User: The target is a DUF192 domain-containing protein from Bacillus: MKLLNTANGIVVAERITNAHSFFSRLKGLMFTRAFPAGSALHIQPCRSIHTFFMNYAIDVVFVDSHFEVVAVLENMQPKRVSKVYSEAASAIELPAGTIERTGINPGMILTRIRRGGNDL

The starting minibinder is: NRERREILLAKFRVLRRVAEGFLSHIDELIETSSNPGKYRALKRKLEEIIRELEDRERRIDESDEEAFDRVSERLKKILKKVLQ

Here is the predicted structure of the unmutated complex.
């Protein structure tokens, strides 16, 4: 599955992975050396993100149940905790710099598409 | 000041919630591992840290900033071993 910004047609991530179990959501990217290139981690449900035990900065996109962007956090440094975004249903963690590169802003809608569906 | 204390408290609460989540996971590992004694030992260490975090959250002040780093490093070592 790819992640697409529908507002401009830009591919946000070539591969989006889901963290649905309690422990998967808890662990996230802790202790990893780097964010895999072209990847996104979708954490559901999620209304707040922390970066304890992270070794690098990340970008975070909070979305509602329709994948409409509620808030963005660019370049969130290690050892931080975000506020709670009450309108968020889930969060998408991305490599630092992705939000700027792909033009993601609140109010835009993201979508997940199969590989090979990118001609639309 | 009050803002620094609130930020520090939020950080301790995150550490405690992470520790408690790993504690729940350890119970699953004990049931499935070929080395449950390792996980029982890690469980006891994690419970000690959780009690310390609860104590510090109740009596939080600015002098706990250095304590945060020490507890965070102790927790980090335990969590890494749980994942090995």
């Amino acid at each position: 599955m790819k992640l697409l910004n529908t507002a401009n047609g830009i591919v946000v991530a070539e591969r989006i992975t889901n963290a649905h179990s309690f422990f998967s959501r808890l662990k996230g990217l802790m202790f990893t050396r780097a964010f895999p290139a072209g990847s996104a981690l979708h954490i559901q449900p999620c209304r707040s993100i922390h970066t304890f035990f992270m070794n690098y900065a990340i970008d975070v996109v909070f979305v509602d149940s329709h994948f409409e962007v509620v808030a963005v956090l660019e370049n969130m440094q290690p050892k931080r905790v975000s506020k709670v975004y009450s309108e968020a249903a889930s969060a998408i963690e991305l490599p630092a710099g992705t939000i700027e590169r792909t033009g993601i802003n609140p109010g835009m809608i993201l979508t997940r598409i199969r590989r090979g569906g990118n001609d639309l | 000041n009050r803002e620094r204390r609130e930020i520090l408290l939020a950080k301790f609460r995150v550490l405690r919630r992470v520790a408690e989540g790993f504690l729940s996971h350890i119970d699953e590992l004990i049931e499935t591992s070929s080395n449950p004694g390792k996980y029982r030992a890690l469980k006891r260490k994690l419970e000690e840290i959780i009690r310390e975090l609860e104590d510090r959250e109740r009596r939080i002040d600015e002098s706990d900033e250095e304590a945060f780093d020490r507890v965070s490093e102790r927790l980090k070592k335990i969590l890494k071993k749980v994942l090995q």

All structures and binding changes here are computational predictions, not measurements.

The first candidate has the binder replacements p.Phe68Lys and p.Lys76Trp, where the old residues touch target Phe52 and Phe53, respectively. What happens?

Model: Computed binding goes down sharply, and no reliable bound structure emerges. Trading a ring for a charge beside target Phe52 may cost nonpolar packing, though either replacement could be responsible.

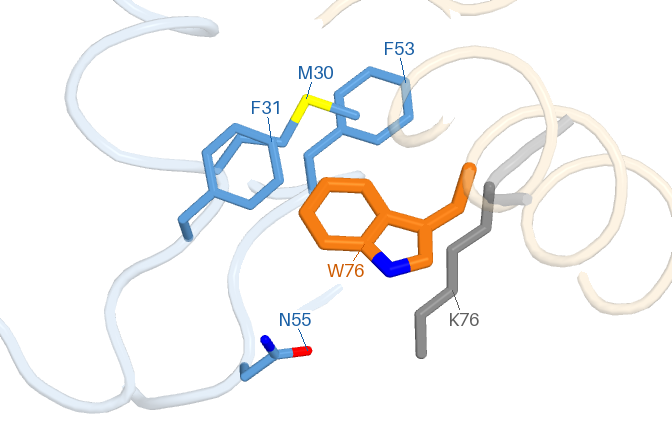
The p.Lys76Trp replacement near target Phe31 and Phe53, with the old side chain gray, the new one orange and target residues blue. In every panel, a dashed line is a polar contact in that particular model; some don't hold up in repeat predictions, and the text doesn't count them.

User: Binder Lys11 rests on target Phe52, and Lys76 on target Phe53. What about p.Lys11Trp with p.Lys76Trp?

Model: Against the starting design, the predicted effect is strongly negative. The binder's placement becomes uncertain, perhaps because bulky indoles fit poorly where flexible lysines lay.

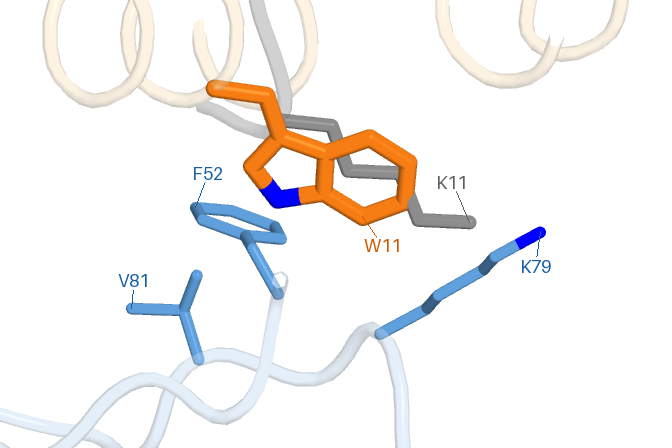
The p.Lys11Trp replacement beside target Phe52, Lys79 and Val81.

User: Binder Val18 touches target Leu26 and Met30, while binder His25 meets target Phe23. How do p.Val18Ala and p.His25Arg fare?

Model: They are computed to be very unfavorable. Arg25 still meets target Phe23, but Ala18 touches target Phe22 instead of valine's partners. Elsewhere, binder Leu79 loses target Phe31, and binder Lys76 gains a hydrogen bond to target Asn55. Alanine may leave a gap that the rearranged contacts cannot offset.

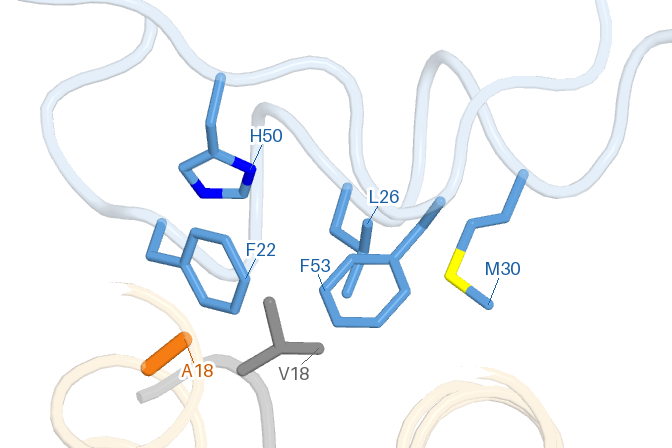
The p.Val18Ala replacement with target Phe22, Leu26 and Met30.

User: Binder Leu75 and Lys76 both lie against target Phe53. What do p.Leu75Ile and p.Lys76Asn do?

Model: They are expected to reduce affinity greatly, and the complex cannot be modelled with confidence. Asparagine lacks lysine's long hydrocarbon stem, which may help cover the target ring, though isoleucine's different branching could also matter.

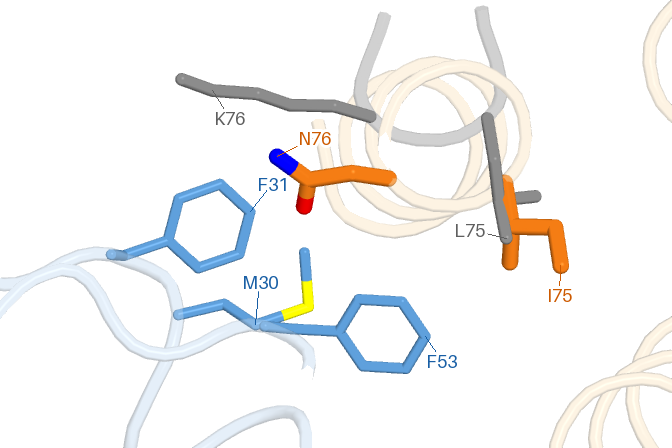
The p.Leu75Ile and p.Lys76Asn replacements with target Met30, Phe31 and Phe53.

User: And p.Leu15Gly with p.Phe22Leu? Binder Leu15 contacts target Phe53, and binder Phe22 contacts target Phe23 and Leu26.

Model: This pair is predicted to be very harmful, leaving no dependable binding arrangement. Both replacements remove nonpolar surface, and glycine may also loosen the first helix.

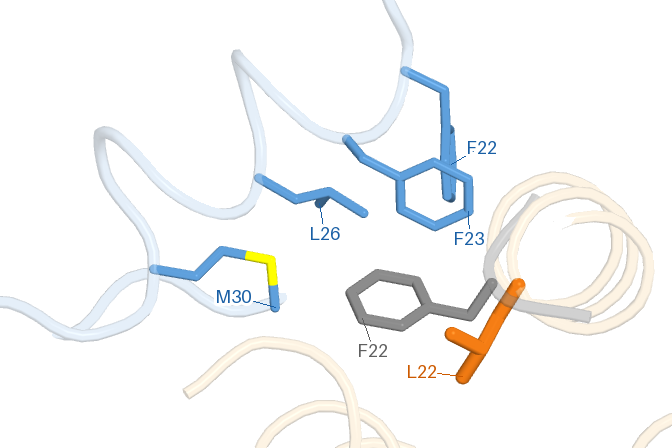
The binder's p.Phe22Leu replacement near target Phe23, Leu26 and Met30.

User: Binder Phe22 sits on target Phe23 and Leu26, and binder Lys80 on target Phe31. What follows from p.Phe22Tyr and p.Lys80Asp?

Model: Computed binding falls steeply, and the new contacts are uncertain. A hydroxyl or a short, charged aspartate could be costly to bury against this oily surface.

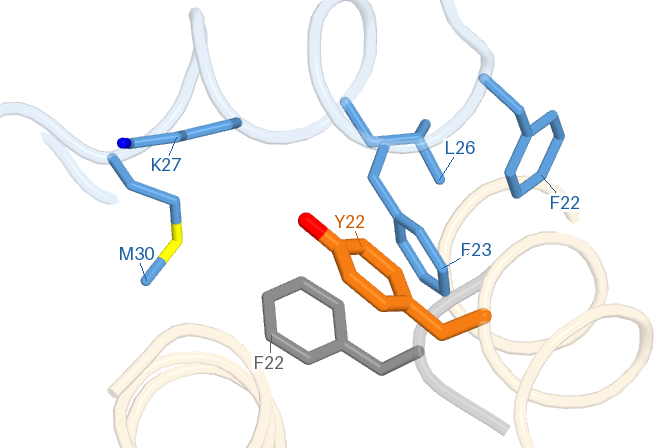
The binder's p.Phe22Tyr replacement near target Phe23, Leu26 and Lys27.

User: What about p.Leu15Met and p.Phe22Trp? The leucine touches target Phe53, and the phenylalanine target Phe23 and Leu26.

Model: The predicted effect is positive, and this candidate becomes the running best. Met15 reaches both target Phe52 and Phe53. Trp22 keeps the old partners and adds target Lys27, Met30 and Phe31. Binder Val18 also gains target His50, while binder Leu83 loses target Phe23. Flexible methionine and the broader ring probably cover the hydrophobic patch more fully, although their contributions cannot be separated.

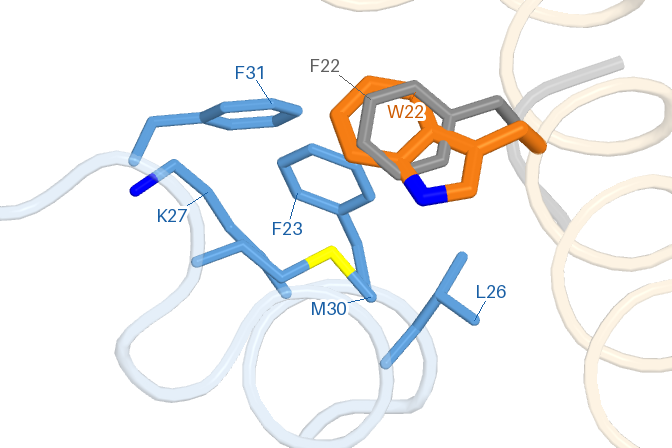
The p.Phe22Trp replacement among target Phe23, Leu26, Lys27, Met30 and Phe31.

User: In that design, Lys80 touches target Phe31, and Leu83 touches target Lys27 and Phe31. How do p.Lys80Arg and p.Leu83Arg compare?

Model: They are computed to be far less favorable, with no trustworthy placement on the target. Arginine at binder position 83 may sacrifice leucine's packing while bringing positive charge near target Lys27.

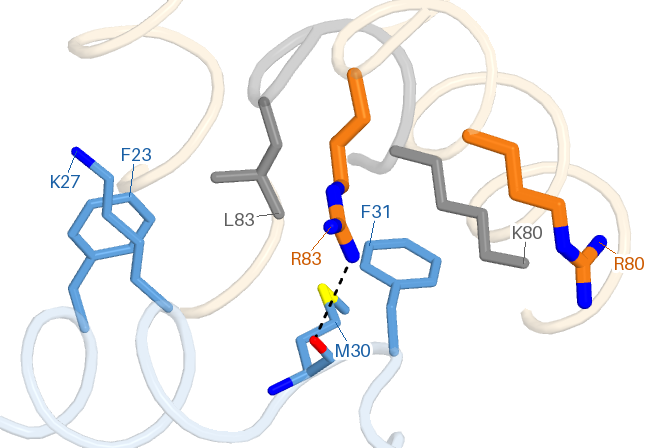
The p.Lys80Arg and p.Leu83Arg replacements near target Lys27 and Phe31.

User: Binder Lys11 lies on target Phe52, near the similarly charged target Arg80, and binder Leu83 meets target Lys27 and Phe31. What of p.Lys11Ala with p.Leu83Ala?

Model: A large loss of affinity is expected, and the bound geometry is unclear. Any relief from charge repulsion seems outweighed by the side-chain packing removed.

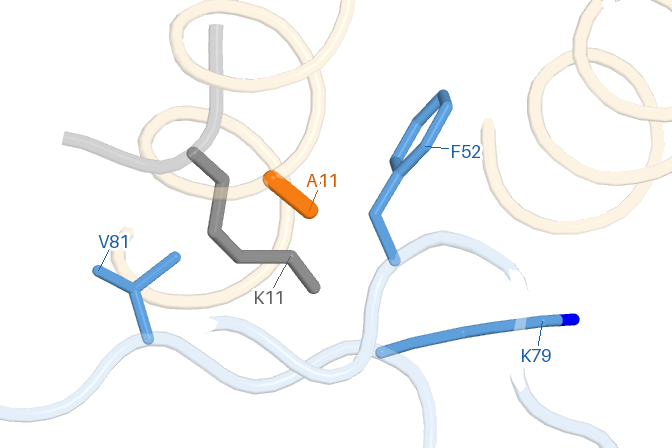
The p.Lys11Ala replacement with target Phe52, Lys79 and Val81.

User: Binder Ala10 has no consistent target partner, while Lys76 touches target Phe53. What happens with p.Ala10Tyr and p.Lys76Tyr?

Model: Computed binding goes down a long way. Tyr10 hydrogen-bonds to target Ser48 and touches target Val81, and Tyr76 meets target Phe31 and Phe53. Binder Leu83 loses target Lys27, but the contacts do not readily explain so large a decline.

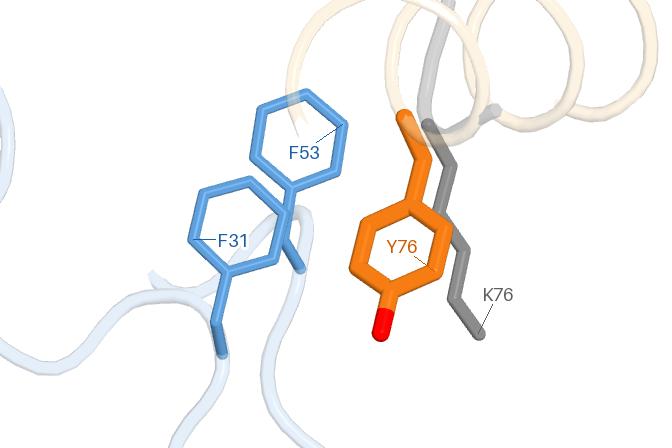
The p.Lys76Tyr replacement beside target Phe31 and Phe53.

User: Binder Val18 now contacts target Met30 and His50, and binder Asp69 just grazes target Lys79. What about p.Val18Ala with p.Asp69Ala?

Model: The predicted effect is strongly negative, without a credible bound structure. Shrinking valine may again leave a hollow, and removing aspartate could weaken an attraction to the target lysine.

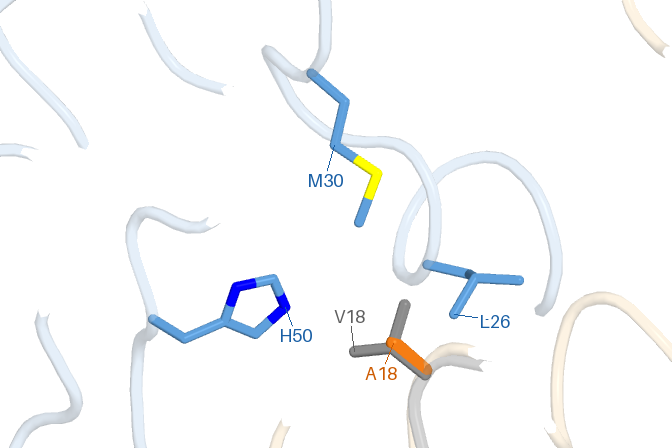
The p.Val18Ala replacement laid onto the earlier design's pose, with target Leu26, Met30 and His50.

User: Binder Lys11 and Phe68 share target Phe52. How does a candidate with p.Lys11Arg and p.Phe68Arg do?

Model: It is computed to be highly unfavorable, and its contacts cannot be assigned reliably. Losing the binder's ring and adding positive charge near target Lys79 and Arg80 is a plausible cause.

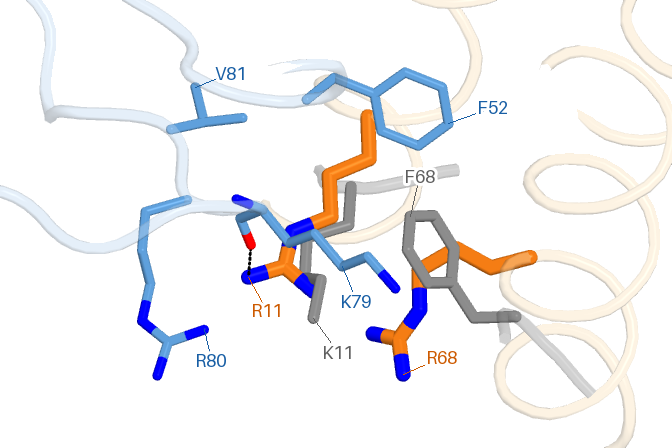
The p.Lys11Arg and p.Phe68Arg replacements with target Phe52, Lys79 and Arg80.

User: Binder His25 touches target Phe23, and binder Leu79 spans target Phe31 and Phe53. What do p.His25Leu and p.Leu79Tyr bring?

Model: They are expected to reduce affinity substantially. Both new residues keep those partners, but binder Met15 loses target Phe53 and binder Trp22 loses target Lys27. The larger tyrosine may push neighboring surfaces apart.

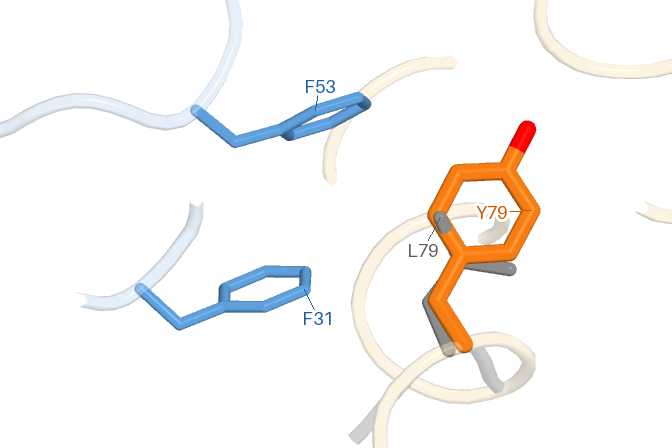
The p.Leu79Tyr replacement with target Phe31 and Phe53.

User: What about p.Ala41Pro and p.Leu75Val? Ala41, in the binder's second helix, makes no lasting target contact, while Leu75, in the third, touches target Phe53.

Model: Computed binding goes up, so both replacements join Met15 and Trp22 in the running best. Val75 still touches target Phe53, and Pro41 has no regular partner, so the contacts do not explain the gain. Valine might fit more comfortably, or proline might alter the backbone's shape.

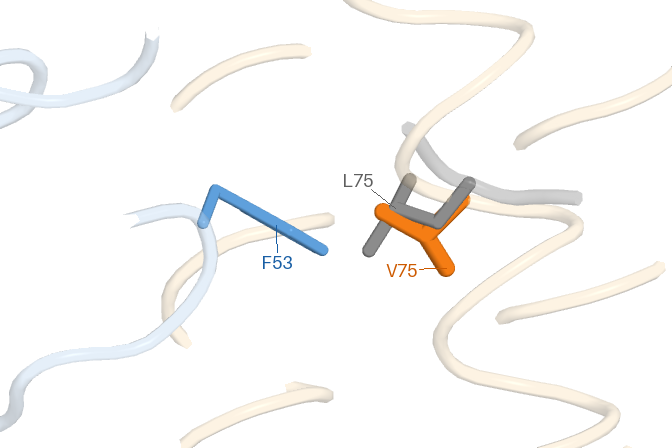
The p.Leu75Val replacement beside target Phe53.

User: From there, what do p.Lys11Tyr and p.Leu79Ala do? The lysine contacts target Phe52, and the leucine target Phe31 and Phe53.

Model: They are predicted to be very harmful. Tyr11 touches target Phe52, Arg80 and Val81, but Ala79 retains only target Phe31. Binder Lys76 gains that ring too, while binder Val18 and Trp22 lose target Met30 and Lys27, respectively. Alanine seems too short to bridge the two target rings.

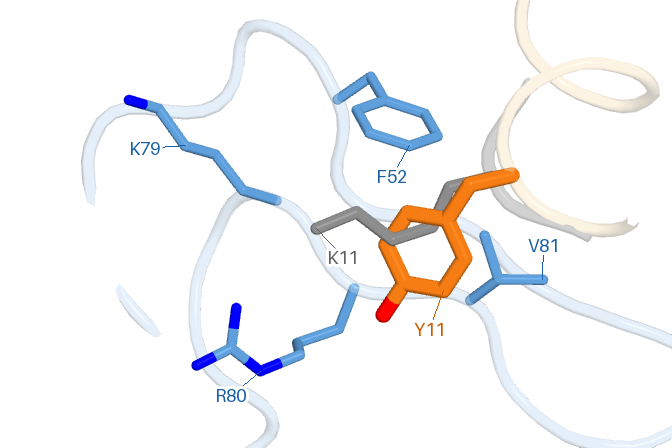
The p.Lys11Tyr replacement with target Phe52, Arg80 and Val81.

User: Suppose p.Lys11Tyr comes with p.Leu53Ile instead? Binder Lys11 touches target Phe52, and Leu53, in the binder's second helix, has no persistent target contact.

Model: The predicted effect is negative, though less severe. Tyr11 again reaches target Phe52, Arg80 and Val81, and Ile53 gains no partner. The comparison suggests that shortening binder Leu79 contributes to the previous candidate's larger loss, although tyrosine's own effect is not isolated.

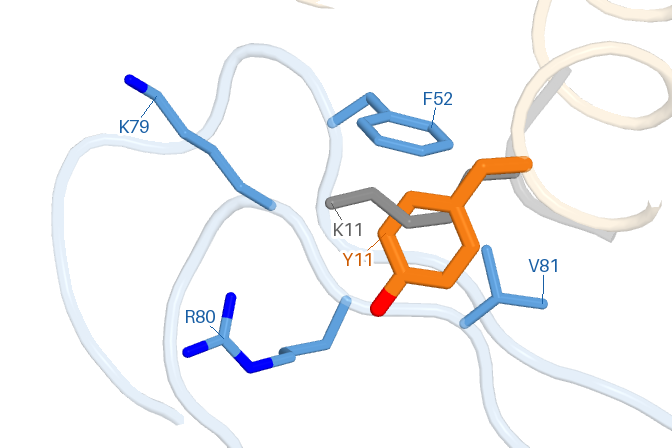
The p.Lys11Tyr replacement near target Phe52, Lys79, Arg80 and Val81.

User: With binder Lys11 on target Phe52 and binder His25 on target Phe23, how do p.Lys11Ile and p.His25Trp fare?

Model: Computed binding drops sharply, and no convincing complex emerges. Branched isoleucine may not follow lysine's path, or tryptophan may crowd target Phe23.

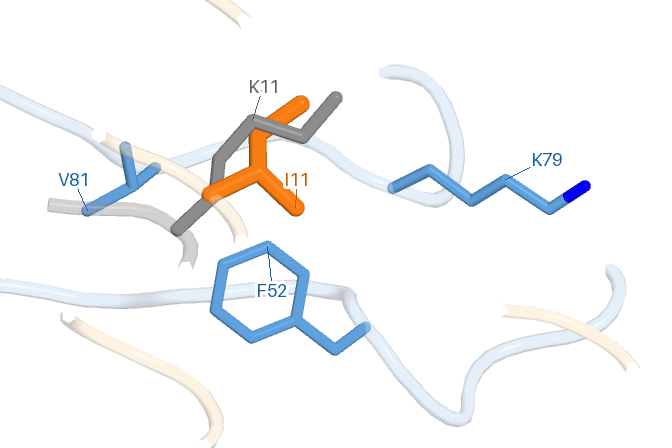
The p.Lys11Ile replacement beside target Phe52, Lys79 and Val81.

User: Binder Lys11 contacts target Phe52, while binder Gly21 only brushes target Phe22 and Leu26. What about p.Lys11Arg with p.Gly21Ala?

Model: The pair is computed to be very unfavorable. Ala21 settles against target Leu26, but Arg11 loses target Phe52 and sits near target Arg80, and binder Val18 loses target Met30. Charge repulsion, or a shift caused by the added methyl group, could be responsible.

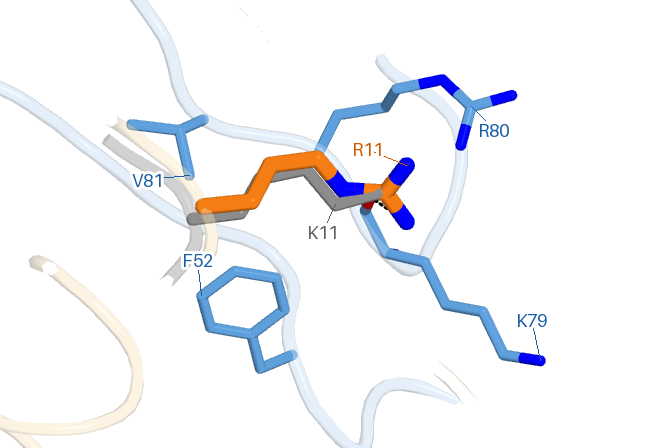
The p.Lys11Arg replacement with target Phe52, Lys79 and Arg80.

User: Which design is best overall, and what does this target want from a binder?

Model: The best carries p.Leu15Met, p.Phe22Trp, p.Ala41Pro and p.Leu75Val. Its interface is confidently modelled, and its predicted binding is far better than that of the starting design.

Its sequence is: NRERREILLAKFRVMRRVAEGWLSHIDELIETSSNPGKYRPLKRKLEEIIRELEDRERRIDESDEEAFDRVSERVKKILKKVLQ

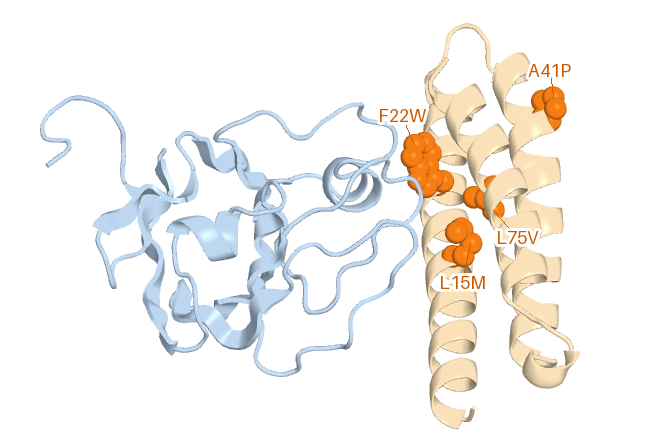
The whole final complex, with the target pale blue, the binder pale orange and side chains that differ from the start as orange spheres.

The predictions favor closely fitted nonpolar packing from the binder's first and third helices. On the first, they favor a broad aromatic Trp22 against target Phe23, Leu26, Lys27 and Met30, together with a flexible Met15 across target Phe52 and Phe53. The binder's compact Val14 and Val18 both meet target His50, and its His25 stays beside target Phe23.

On the third helix, they favor aromatic Phe68 against target Phe52, and aliphatic Val75, Leu79 and Leu83 along target Phe53 and Phe31. Val75 is supported only in combination with Pro41. Binder Lys11, Lys76 and Lys80 appear worth keeping, probably because their long stems can lie on aromatic rings while their charges remain in water.

The predictions disfavor candidates that cut contacting residues down to alanine or glycine, put charges in place of hydrophobic residues, or bring arginine near target Arg80. Candidates with larger rings at binder positions 10, 11, 25, 76 or 79 also fare worse, even when they add contacts. Because the replacements come in pairs, these preferences for individual positions remain inferences.